# Fitting an antibody to a bacterial nucleotidyl transferase domain

The site posed a mixed chemical problem: acidic side chains on its helices lay near a nonpolar patch flanked by lysines. An antibody had to complement both kinds of surface without burying unpaired charges.

The target was a polymerase nucleotidyl transferase domain-containing protein from Bacteroidota: MIGKELANNIIEVLLPYMPSKIGIFGSYARNENKEGSDLDILISLKKPISLLKLVQLQQTLTDDLGIPVDLVTENSLKNPRLKQFIYHDLVTIYNEEE

The starting antibody Fv was: VH: EVQLVESGGGLVQPGGSLRLSCAASGFTLSSYYIHWVRQAPGKGLEWVARIRPKDGSTNYADSVKGRFTISADTSKNTAYLQMNSLRAEDTAVYYCARDRRLIPSFTLAYWGQGTLVTVSS VL: DIQMTQSPSSLSASVGDRVTITCRASQDIFALLAWYQQKPGKAPKLLIYSANKLESGVPSRFSGSGSGTDFTLTISSLQPEDFATYYCQQGDAPPVTFGQGTKVEIK

Backbone model:
């Protein structure tokens, strides 16, 4: 389970972009992370953001958290198989409907 | 307790120079973005500059580019604003401010008391 | 640069009134909008961040709303200590820019 402090930090950085959902996937979601593991974040956006802004957010999260972050938008997932794998592991930390 | 204390304001003639200091306590300067914001007498707020002490990156308002330099000395937990080629329109109270820890450098949660800079003949 | 336009420039109100102040950005800033209160001789105080999030210690009568280009600060029941100047501020891109301010005066 992702720690409350880590989840809150992620949410605070991303919330101004009005996401509908934020989730964690990959090794952190499975509790299989090791030193140097990327923190894999899926964000569902109601409005698209530019690639430049996405890179800036990824860097901000990496700097604030002190761990490498991979920030993925839901609409960038074109491969159905990859999407299925991501959603299988997904741990939702923010949902605007709750 | 987070505190920011500005100093170094005063009266200076046009074309002169002045260095403002922002002494920080209750937090580590290198962990946050630091801003200078000024307010001319009876006027609104004008952002001047920011620094990210962790990597030294800076941004400046067009009105001060080339004349002002923001810097930080993390060993002294202090930020600075070097102001050169001062003009009458630079007369203002100068605030230093820190953003929120969990939000990028866009929200100024903590402010100092301000230091007055008067540029007059 | 992103221009921030507040309306009105000033208003008069009575204790207990509901007060609304609007702020318009010259381009989409998502929810990267903050509201500040400033009393004479004092530094600005953060009220609202991320358009609608209340800063710790700020009374719940203050609320923010909006996204994109149009934002509103609401004071649900004006108190004597709320007479001040209010500023919006965009945090989307440098240069960081503020609205011109809205002075709230006692009627």
């Amino acid at each position: 389970m992702i720690g409350k402090e880590l989840a809150n930090n992620i949410i605070e950085v991303l919330l101004p972009y009005m996401p509908s959902k934020i989730g964690i996937f990959g090794s952190y979601a499975r509790n299989e992370n090791k030193e140097g593991s990327d923190l894999d974040i899926l964000i569902s956006l109601k409005k698209p953001i530019s690639l430049l802004k996405l890179v800036q957010l990824q860097q901000t999260l990496t700097d604030d958290l002190g761990i490498p972050v991979d920030l993925v938008t839901e609409n960038s997932l074109k491969n159905p198989r990859l999407k299925q794998f991501i959603y299988h592991d997904l741990v939702t930390i923010y949902n605007e409907e709750e | 307790e987070v505190q920011l204390v500005e100093s170094g304001g005063g009266l200076v003639q046009p074309g002169g120079s002045l260095r403002l200091s922002c002494a920080a306590s209750g937090f580590t300067l290198s962990s946050y973005y630091i801003h200078w914001v000024r307010q001319a007498p009876g006027k609104g707020l004008e952002w001047v500059a920011r620094i990210r002490p962790k990597d030294g990156s800076t941004n400046y308002a067009d009105s001060v580019k080339g004349r002002f330099t923001i810097s930080a000395d993390t060993s002294k937990n202090t930020a600075y604003l070097q102001m050169n080629s001062l003009r009458a329109e630079d007369t203002a109270v100068y605030y230093c401010a820190r953003d929120r820890r969990l939000i990028p450098s866009f929200t100024l949660a903590y402010w100092g008391q301000g230091t007055l800079v008067t540029v007059s003949s | 640069d992103i221009q921030m336009t507040q309306s009105p420039s000033s208003l008069s109100a009575s204790v207990g009134d509901r007060v609304t102040i609007t702020c318009r950005a010259s381009q989409d800033i998502f929810a990267l909008l903050a509201w500040y209160q400033q009393k004479p001789g004092k530094a600005p105080k953060l009220l609202i961040y991320s358009a609608n999030k209340l800063e710790s210690g700020v009374p719940s009568r203050f609320s923010g709303s909006g996204s994109g280009t149009d934002f509103t600060l609401t004071i649900s029941s004006l108190q004597p200590e709320d007479f001040a100047t209010y500023y919006c501020q965009q945090g989307d891109a440098p240069p960081v820019t503020f609205g011109q301010g809205t002075k709230v005066e006692i009627k």

All structures and binding effects described here were computed, not measured. The prefixes H: and L: mark the antibody's heavy and light chains, unprefixed residues belong to the target, and numbering is sequential along each chain.

Initially, the heavy chain faced Glu12 and Asp63, CDR-L1 covered Pro16, Tyr17 and Met18, and light-chain aspartates paired with Lys47 and Lys53. This design was the first reference, the best so far against which a trial was compared.

## Trial 1

The variant with H:proline 104 to alanine, L:phenylalanine 30 to leucine and L:leucine 32 to phenylalanine showed better predicted binding and became the reference.

In CDR-L1, L:Leu30 kept Tyr17 and Met18 but gave up Lys47 and Ile49. L:Phe32 lay against Pro16 and Tyr17 as leucine had, perhaps fitting their rings better. In CDR-H3, H:Ala104 lost proline's contacts with Val13 and Thr60, and elsewhere L:Asp92 lost a backbone hydrogen bond to Lys53. These mostly lost contacts did not explain the gain.

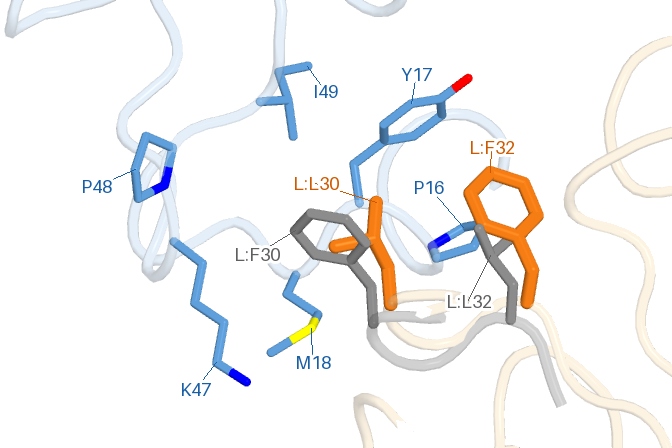
L:phenylalanine 30 to leucine and L:leucine 32 to phenylalanine near Pro16, Tyr17 and Met18, with old side chains gray, new ones orange and target residues blue. Throughout, dashed lines are the polar contacts of just the one model drawn; some don't hold up in repeat predictions, and the text doesn't count them.

## Trial 2

Relative to the reference, L:leucine 30 to lysine with L:tyrosine 49 to asparagine made the predicted interaction far weaker.

The variant could not be placed reliably. Lysine probably suited the nonpolar Tyr17 and Met18 patch poorly, and asparagine may have been too short to keep the hydrogen bond from framework residue L:Tyr49 to Glu12.

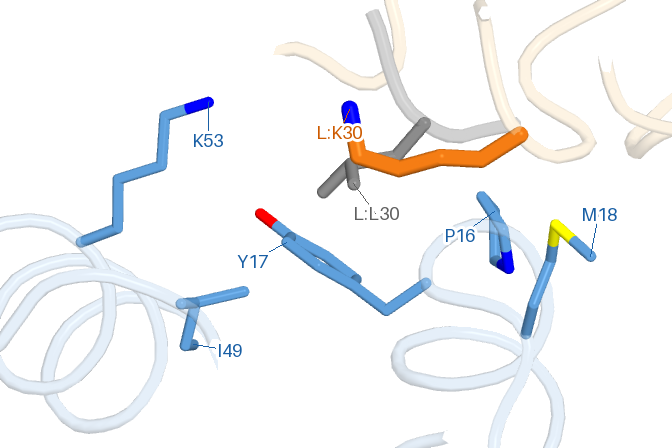
L:leucine 30 to lysine beside Tyr17, Met18 and Lys53.

## Trial 3

Next came H:arginine 52 to lysine and L:aspartate 92 to glutamate. They left predicted binding about the same and were not kept.

H:Lys52 in CDR-H2 preserved the salt bridge to Asp63, though not arginine's packing, and L:Glu92 in CDR-L3 still paired with Lys53. Both ion pairs apparently tolerated a change of shape.

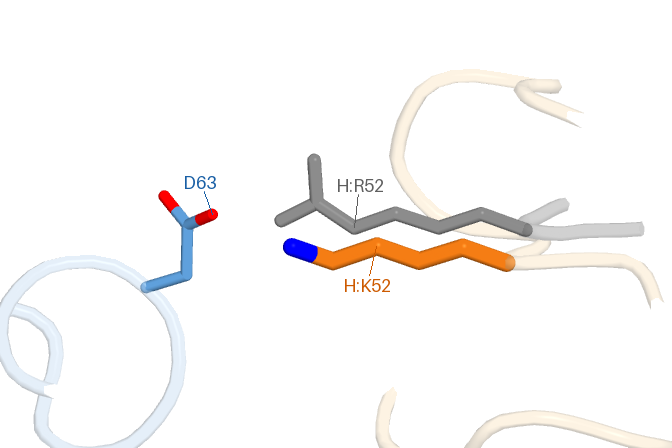
H:arginine 52 to lysine beside Asp63.

## Trial 4

With H:arginine 101 to lysine, H:leucine 102 to methionine and H:isoleucine 103 to arginine, modelled binding held roughly steady, and the reference stayed.

H:Arg101 had formed salt bridges with Glu12 and Asp64 and rested against Val13. Lysine kept the Glu12 bridge and hydrogen-bonded to Asn9, while H:Arg103 left isoleucine's partner Thr60 and took over Val13 and Asp64. H:Met102 only grazed Asp64, losing leucine's backbone hydrogen bond. The new arginine may have compensated for the old.

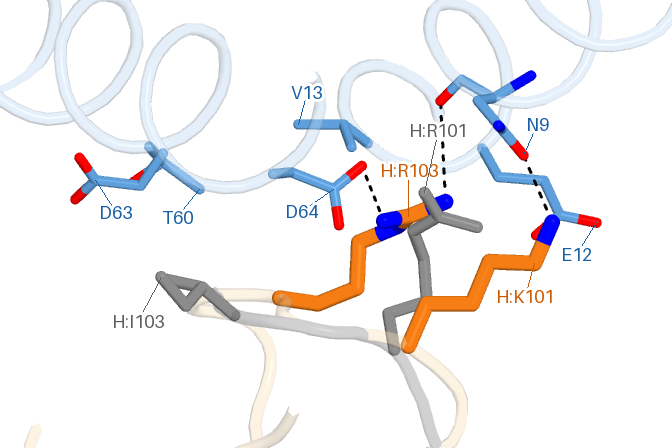
H:isoleucine 103 to arginine and H:arginine 101 to lysine near Glu12, Val13 and Asp64.

## Trial 5

Combining H:arginine 101 to alanine, L:alanine 31 to valine and L:aspartate 92 to glutamate probably impaired binding severely, according to the prediction.

No dependable complex emerged. Alanine could not replace arginine's bridges to Glu12 and Asp64, and branched valine may have crowded the backbone hydrogen bond between L:Ala31 and Pro16. L:Glu92, tolerated in trial 3, was the least likely cause.

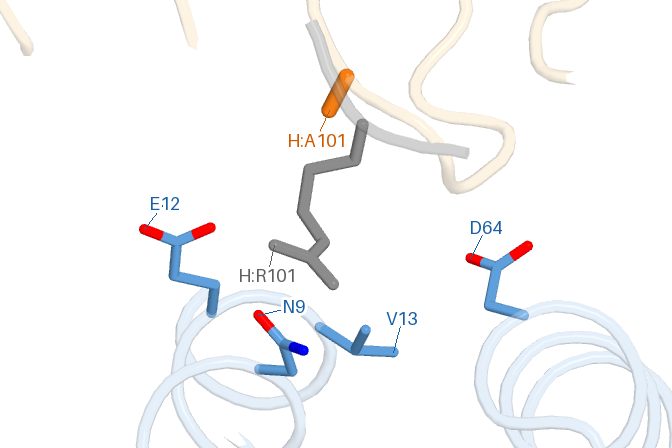
H:arginine 101 to alanine near Glu12, Val13 and Asp64.

## Trial 6

H:leucine 102 to valine, L:leucine 30 to serine and L:aspartate 92 to valine together raised a flag for a possible large loss of predicted affinity.

The binding position was uncertain. Serine offered Tyr17 and Met18 little nonpolar surface, L:Val92 had no charge for Lys53, and H:Val102 might have disturbed the backbone bond to Asp64. Their effects could not be separated.

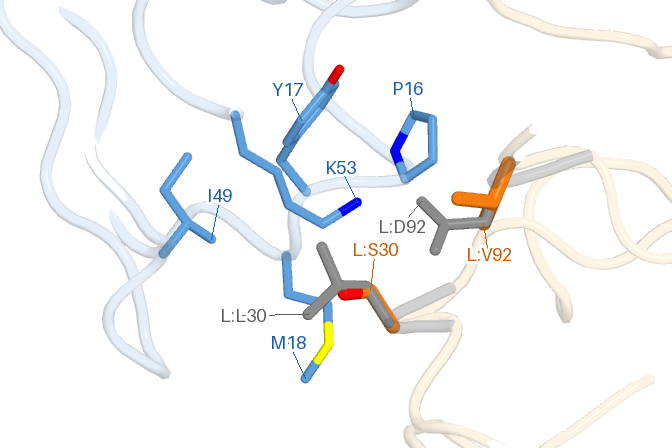
L:leucine 30 to serine and L:aspartate 92 to valine, laid onto the reference pose near Tyr17, Met18 and Lys53.

## Trial 7

The variant carrying H:arginine 101 to alanine, H:isoleucine 103 to tyrosine and L:leucine 30 to glycine showed much poorer predicted binding.

Again the model found no trustworthy arrangement. The mutations removed the side chains serving Glu12 and Asp64 on one side and Tyr17 and Met18 on the other, plausibly weakening both halves of the interface. The effect of tyrosine, replacing the isoleucine against Thr60, was unclear.

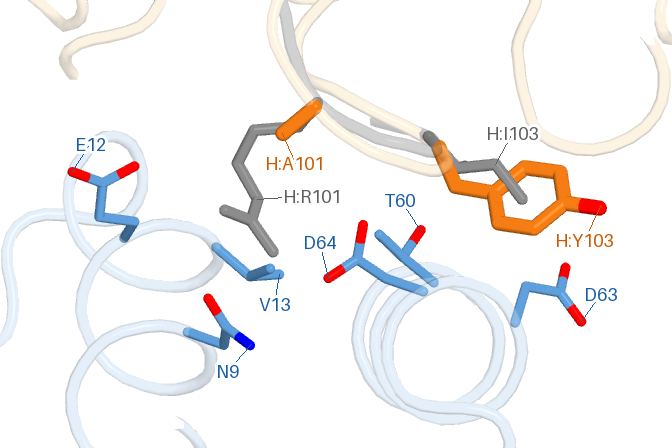
H:isoleucine 103 to tyrosine and H:arginine 101 to alanine, laid onto the reference pose near Glu12, Thr60 and Asp64.

## Trial 8

Against the reference, H:isoleucine 103 to alanine with H:phenylalanine 106 to proline made the predicted interaction stronger, and both were carried forward.

H:Ala103 exchanged Thr60 for Asp63 and Asp64, forming a backbone hydrogen bond to the latter. The smaller side chain may have let the loop settle closer. Neither residue at H:106 touched the target consistently, so any contribution from proline was probably through loop shape.

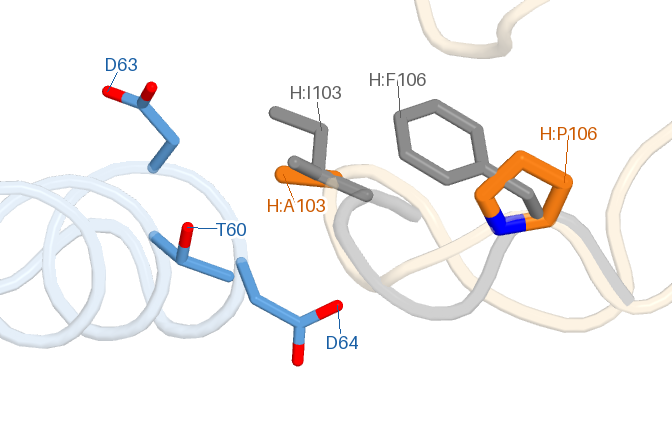
H:isoleucine 103 to alanine and H:phenylalanine 106 to proline, with Thr60, Asp63 and Asp64.

## Trial 9

Consider H:arginine 100 to aspartate and L:leucine 30 to aspartate. Together they badly hurt predicted binding.

No reliable structure was obtained. H:Arg100 had paired with Glu12, which aspartate would be expected to repel. L:Asp30 put a charge where leucine had covered Tyr17 and Met18.

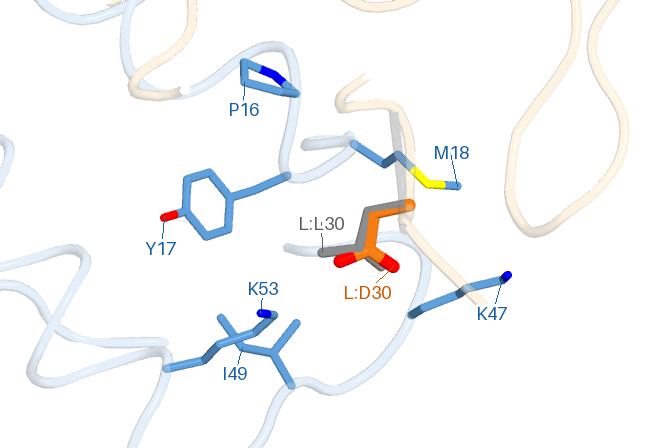
L:leucine 30 to aspartate, laid onto the reference pose near Tyr17 and Met18.

## Trial 10

With H:leucine 102 to arginine, H:alanine 103 to tyrosine and L:aspartate 92 to tyrosine, computed binding stayed about level, and the reference was retained.

H:Arg102 kept the backbone bond to Asp64 but lost leucine's packing. H:Tyr103 touched Asp63 and let go of Asp64, so bulk was tolerable there. L:Tyr92 replaced the Lys53 salt bridge with packing, suggesting that a ring could stand in for the charge.

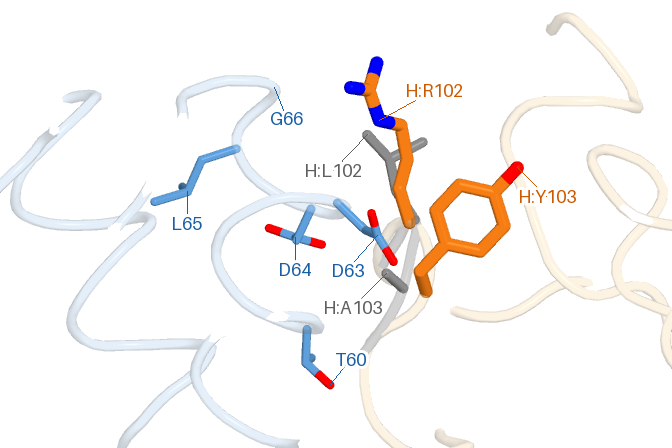
H:alanine 103 to tyrosine and H:leucine 102 to arginine near Asp63 and Asp64.

## Trial 11

Pairing H:arginine 101 to isoleucine with L:serine 50 to tryptophan was predicted to impair binding greatly.

Arginine had engaged Asn9, Glu12, Val13 and Asp64, whereas isoleucine merely brushed Glu12. In CDR-L2, L:Trp50 lay against Glu12, Leu15 and Pro16, far more contact than serine had made. Yet the H:Arg52 bridge to Asp63 and the hydrogen bonds from H:Leu102 to Asp64 and L:Tyr49 to Glu12 vanished. Added nonpolar contact apparently could not replace this polar network.

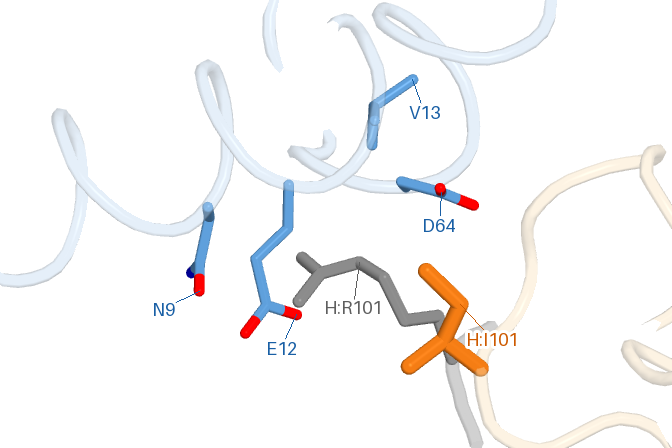
H:arginine 101 to isoleucine among Asn9, Glu12, Val13 and Asp64.

## Trial 12

H:arginine 100 to lysine with H:leucine 102 to proline signalled a possible gain in predicted affinity, and this variant became the reference.

H:Lys100 only skimmed Glu12, and both it and H:Arg101 lacked the earlier salt bridges to that residue. H:Pro102 stayed against Asp64 without leucine's backbone hydrogen bond. The contacts did not account for the improvement, although proline may have stiffened CDR-H3 in a useful shape.

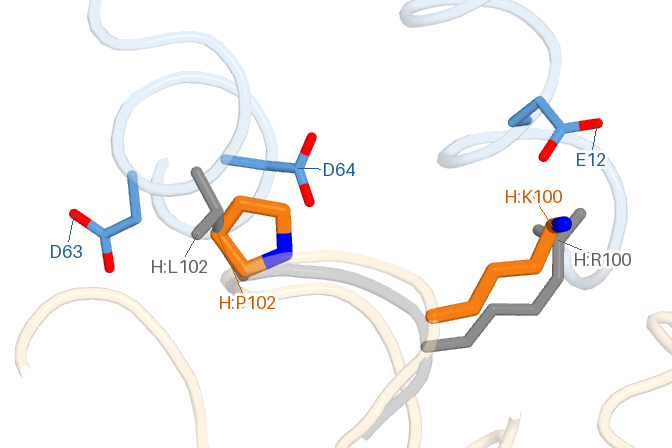
H:leucine 102 to proline and H:arginine 100 to lysine near Glu12 and Asp64.

## Trial 13

The variant with H:lysine 54 to serine and L:lysine 53 to arginine showed essentially unchanged predicted binding and was not kept.

H:54 in CDR-H2 had no lasting contact before or after. L:Arg53 leaned against Leu15 as lysine had, probably because both offer a long aliphatic stem.

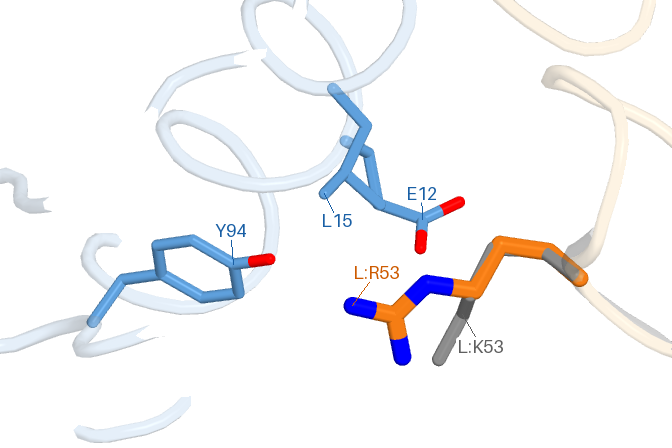
L:lysine 53 to arginine near Glu12, Leu15 and Tyr94.

## Trial 14

Compared with the reference, L:leucine 30 to glycine, L:alanine 31 to glycine and L:phenylalanine 32 to histidine made the modelled interaction much weaker.

L:Gly30 lost Tyr17 and scarcely reached Pro16 or Met18. L:Gly31 kept the backbone bond to Pro16 but lost the packing, while the more polar L:His32 still met Pro16 and Tyr17. Reduced nonpolar cover and a floppier loop were plausible causes.

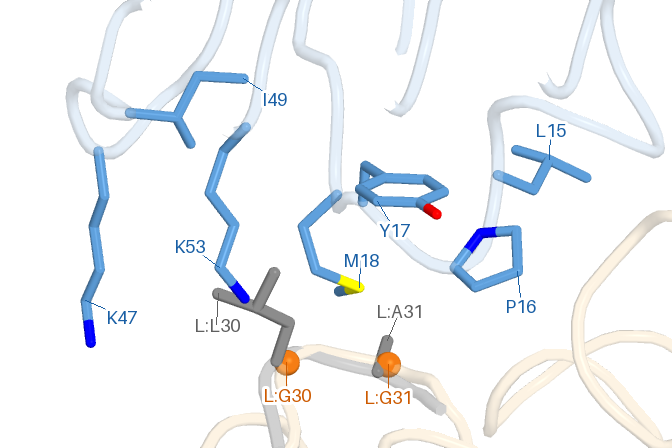
L:leucine 30 to glycine and L:alanine 31 to glycine beside Pro16, Tyr17 and Met18.

## Trial 15

Take L:phenylalanine 32 to leucine and L:aspartate 92 to valine. They sharply reduced predicted binding.

L:Leu32 still touched Pro16 and Tyr17, but L:Val92 lost the Lys53 salt bridge and, unlike tyrosine, offered no contact in return. H:Arg101 also lost its packing against Glu12. Either mutation could have been responsible.

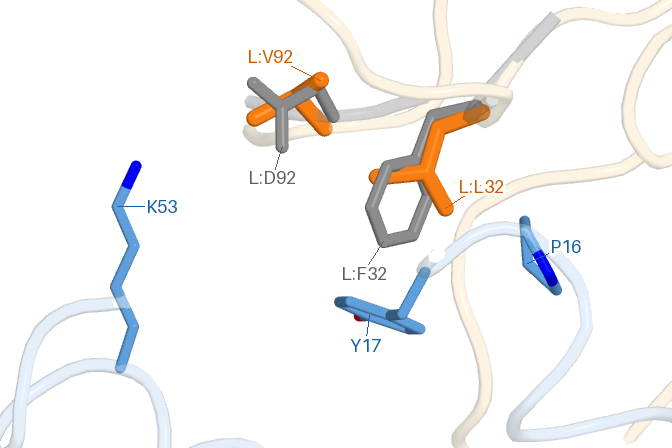
L:phenylalanine 32 to leucine and L:aspartate 92 to valine near Pro16, Tyr17 and Lys53.

## What the predictions favored

The best design came from trial 12 and included the mutations of trials 1 and 8. Its predicted binding was far better than the start's, and its interface was modelled with confidence.

Its sequence was: VH: EVQLVESGGGLVQPGGSLRLSCAASGFTLSSYYIHWVRQAPGKGLEWVARIRPKDGSTNYADSVKGRFTISADTSKNTAYLQMNSLRAEDTAVYYCARDKRPAASPTLAYWGQGTLVTVSS VL: DIQMTQSPSSLSASVGDRVTITCRASQDILAFLAWYQQKPGKAPKLLIYSANKLESGVPSRFSGSGSGTDFTLTISSLQPEDFATYYCQQGDAPPVTFGQGTKVEIK

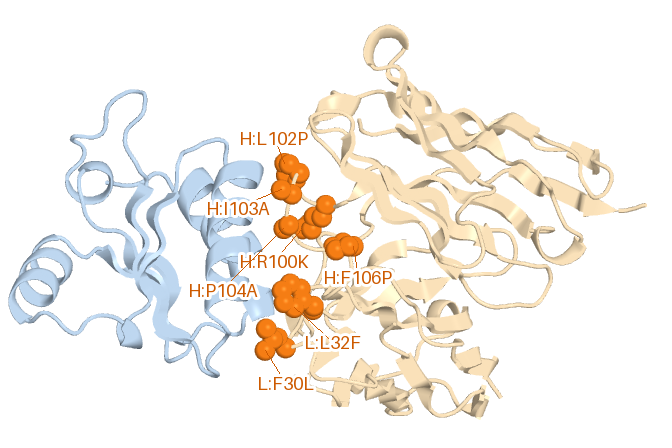
The final complex, with the target pale blue, the antibody pale orange and side chains that differ from the start as orange spheres.

On the acidic helices, the predictions favored a long, positive side chain at H:101, where arginine reached Asn9, Glu12, Val13 and Asp64. Compact residues followed it: H:Pro102 rested against Asp64, and H:Ala103 and H:Ala104 hydrogen-bonded to it through their backbones. A cation at H:52 paired with Asp63, and L:Tyr49 hydrogen-bonded to Glu12.

Over Pro16, Tyr17 and Met18, they favored nonpolar L:Leu30, small L:Ala31 with its backbone bond, and aromatic L:Phe32. L:Asp28 paired with Lys47, while Lys53 accepted an acid or tyrosine at L:92.

Because mutations always came in groups, individual blame remained an inference. The choices to avoid, by these predictions, were a nonpolar residue at H:101, an acid at H:100, a charged, polar or absent side chain at L:30, and valine at L:92.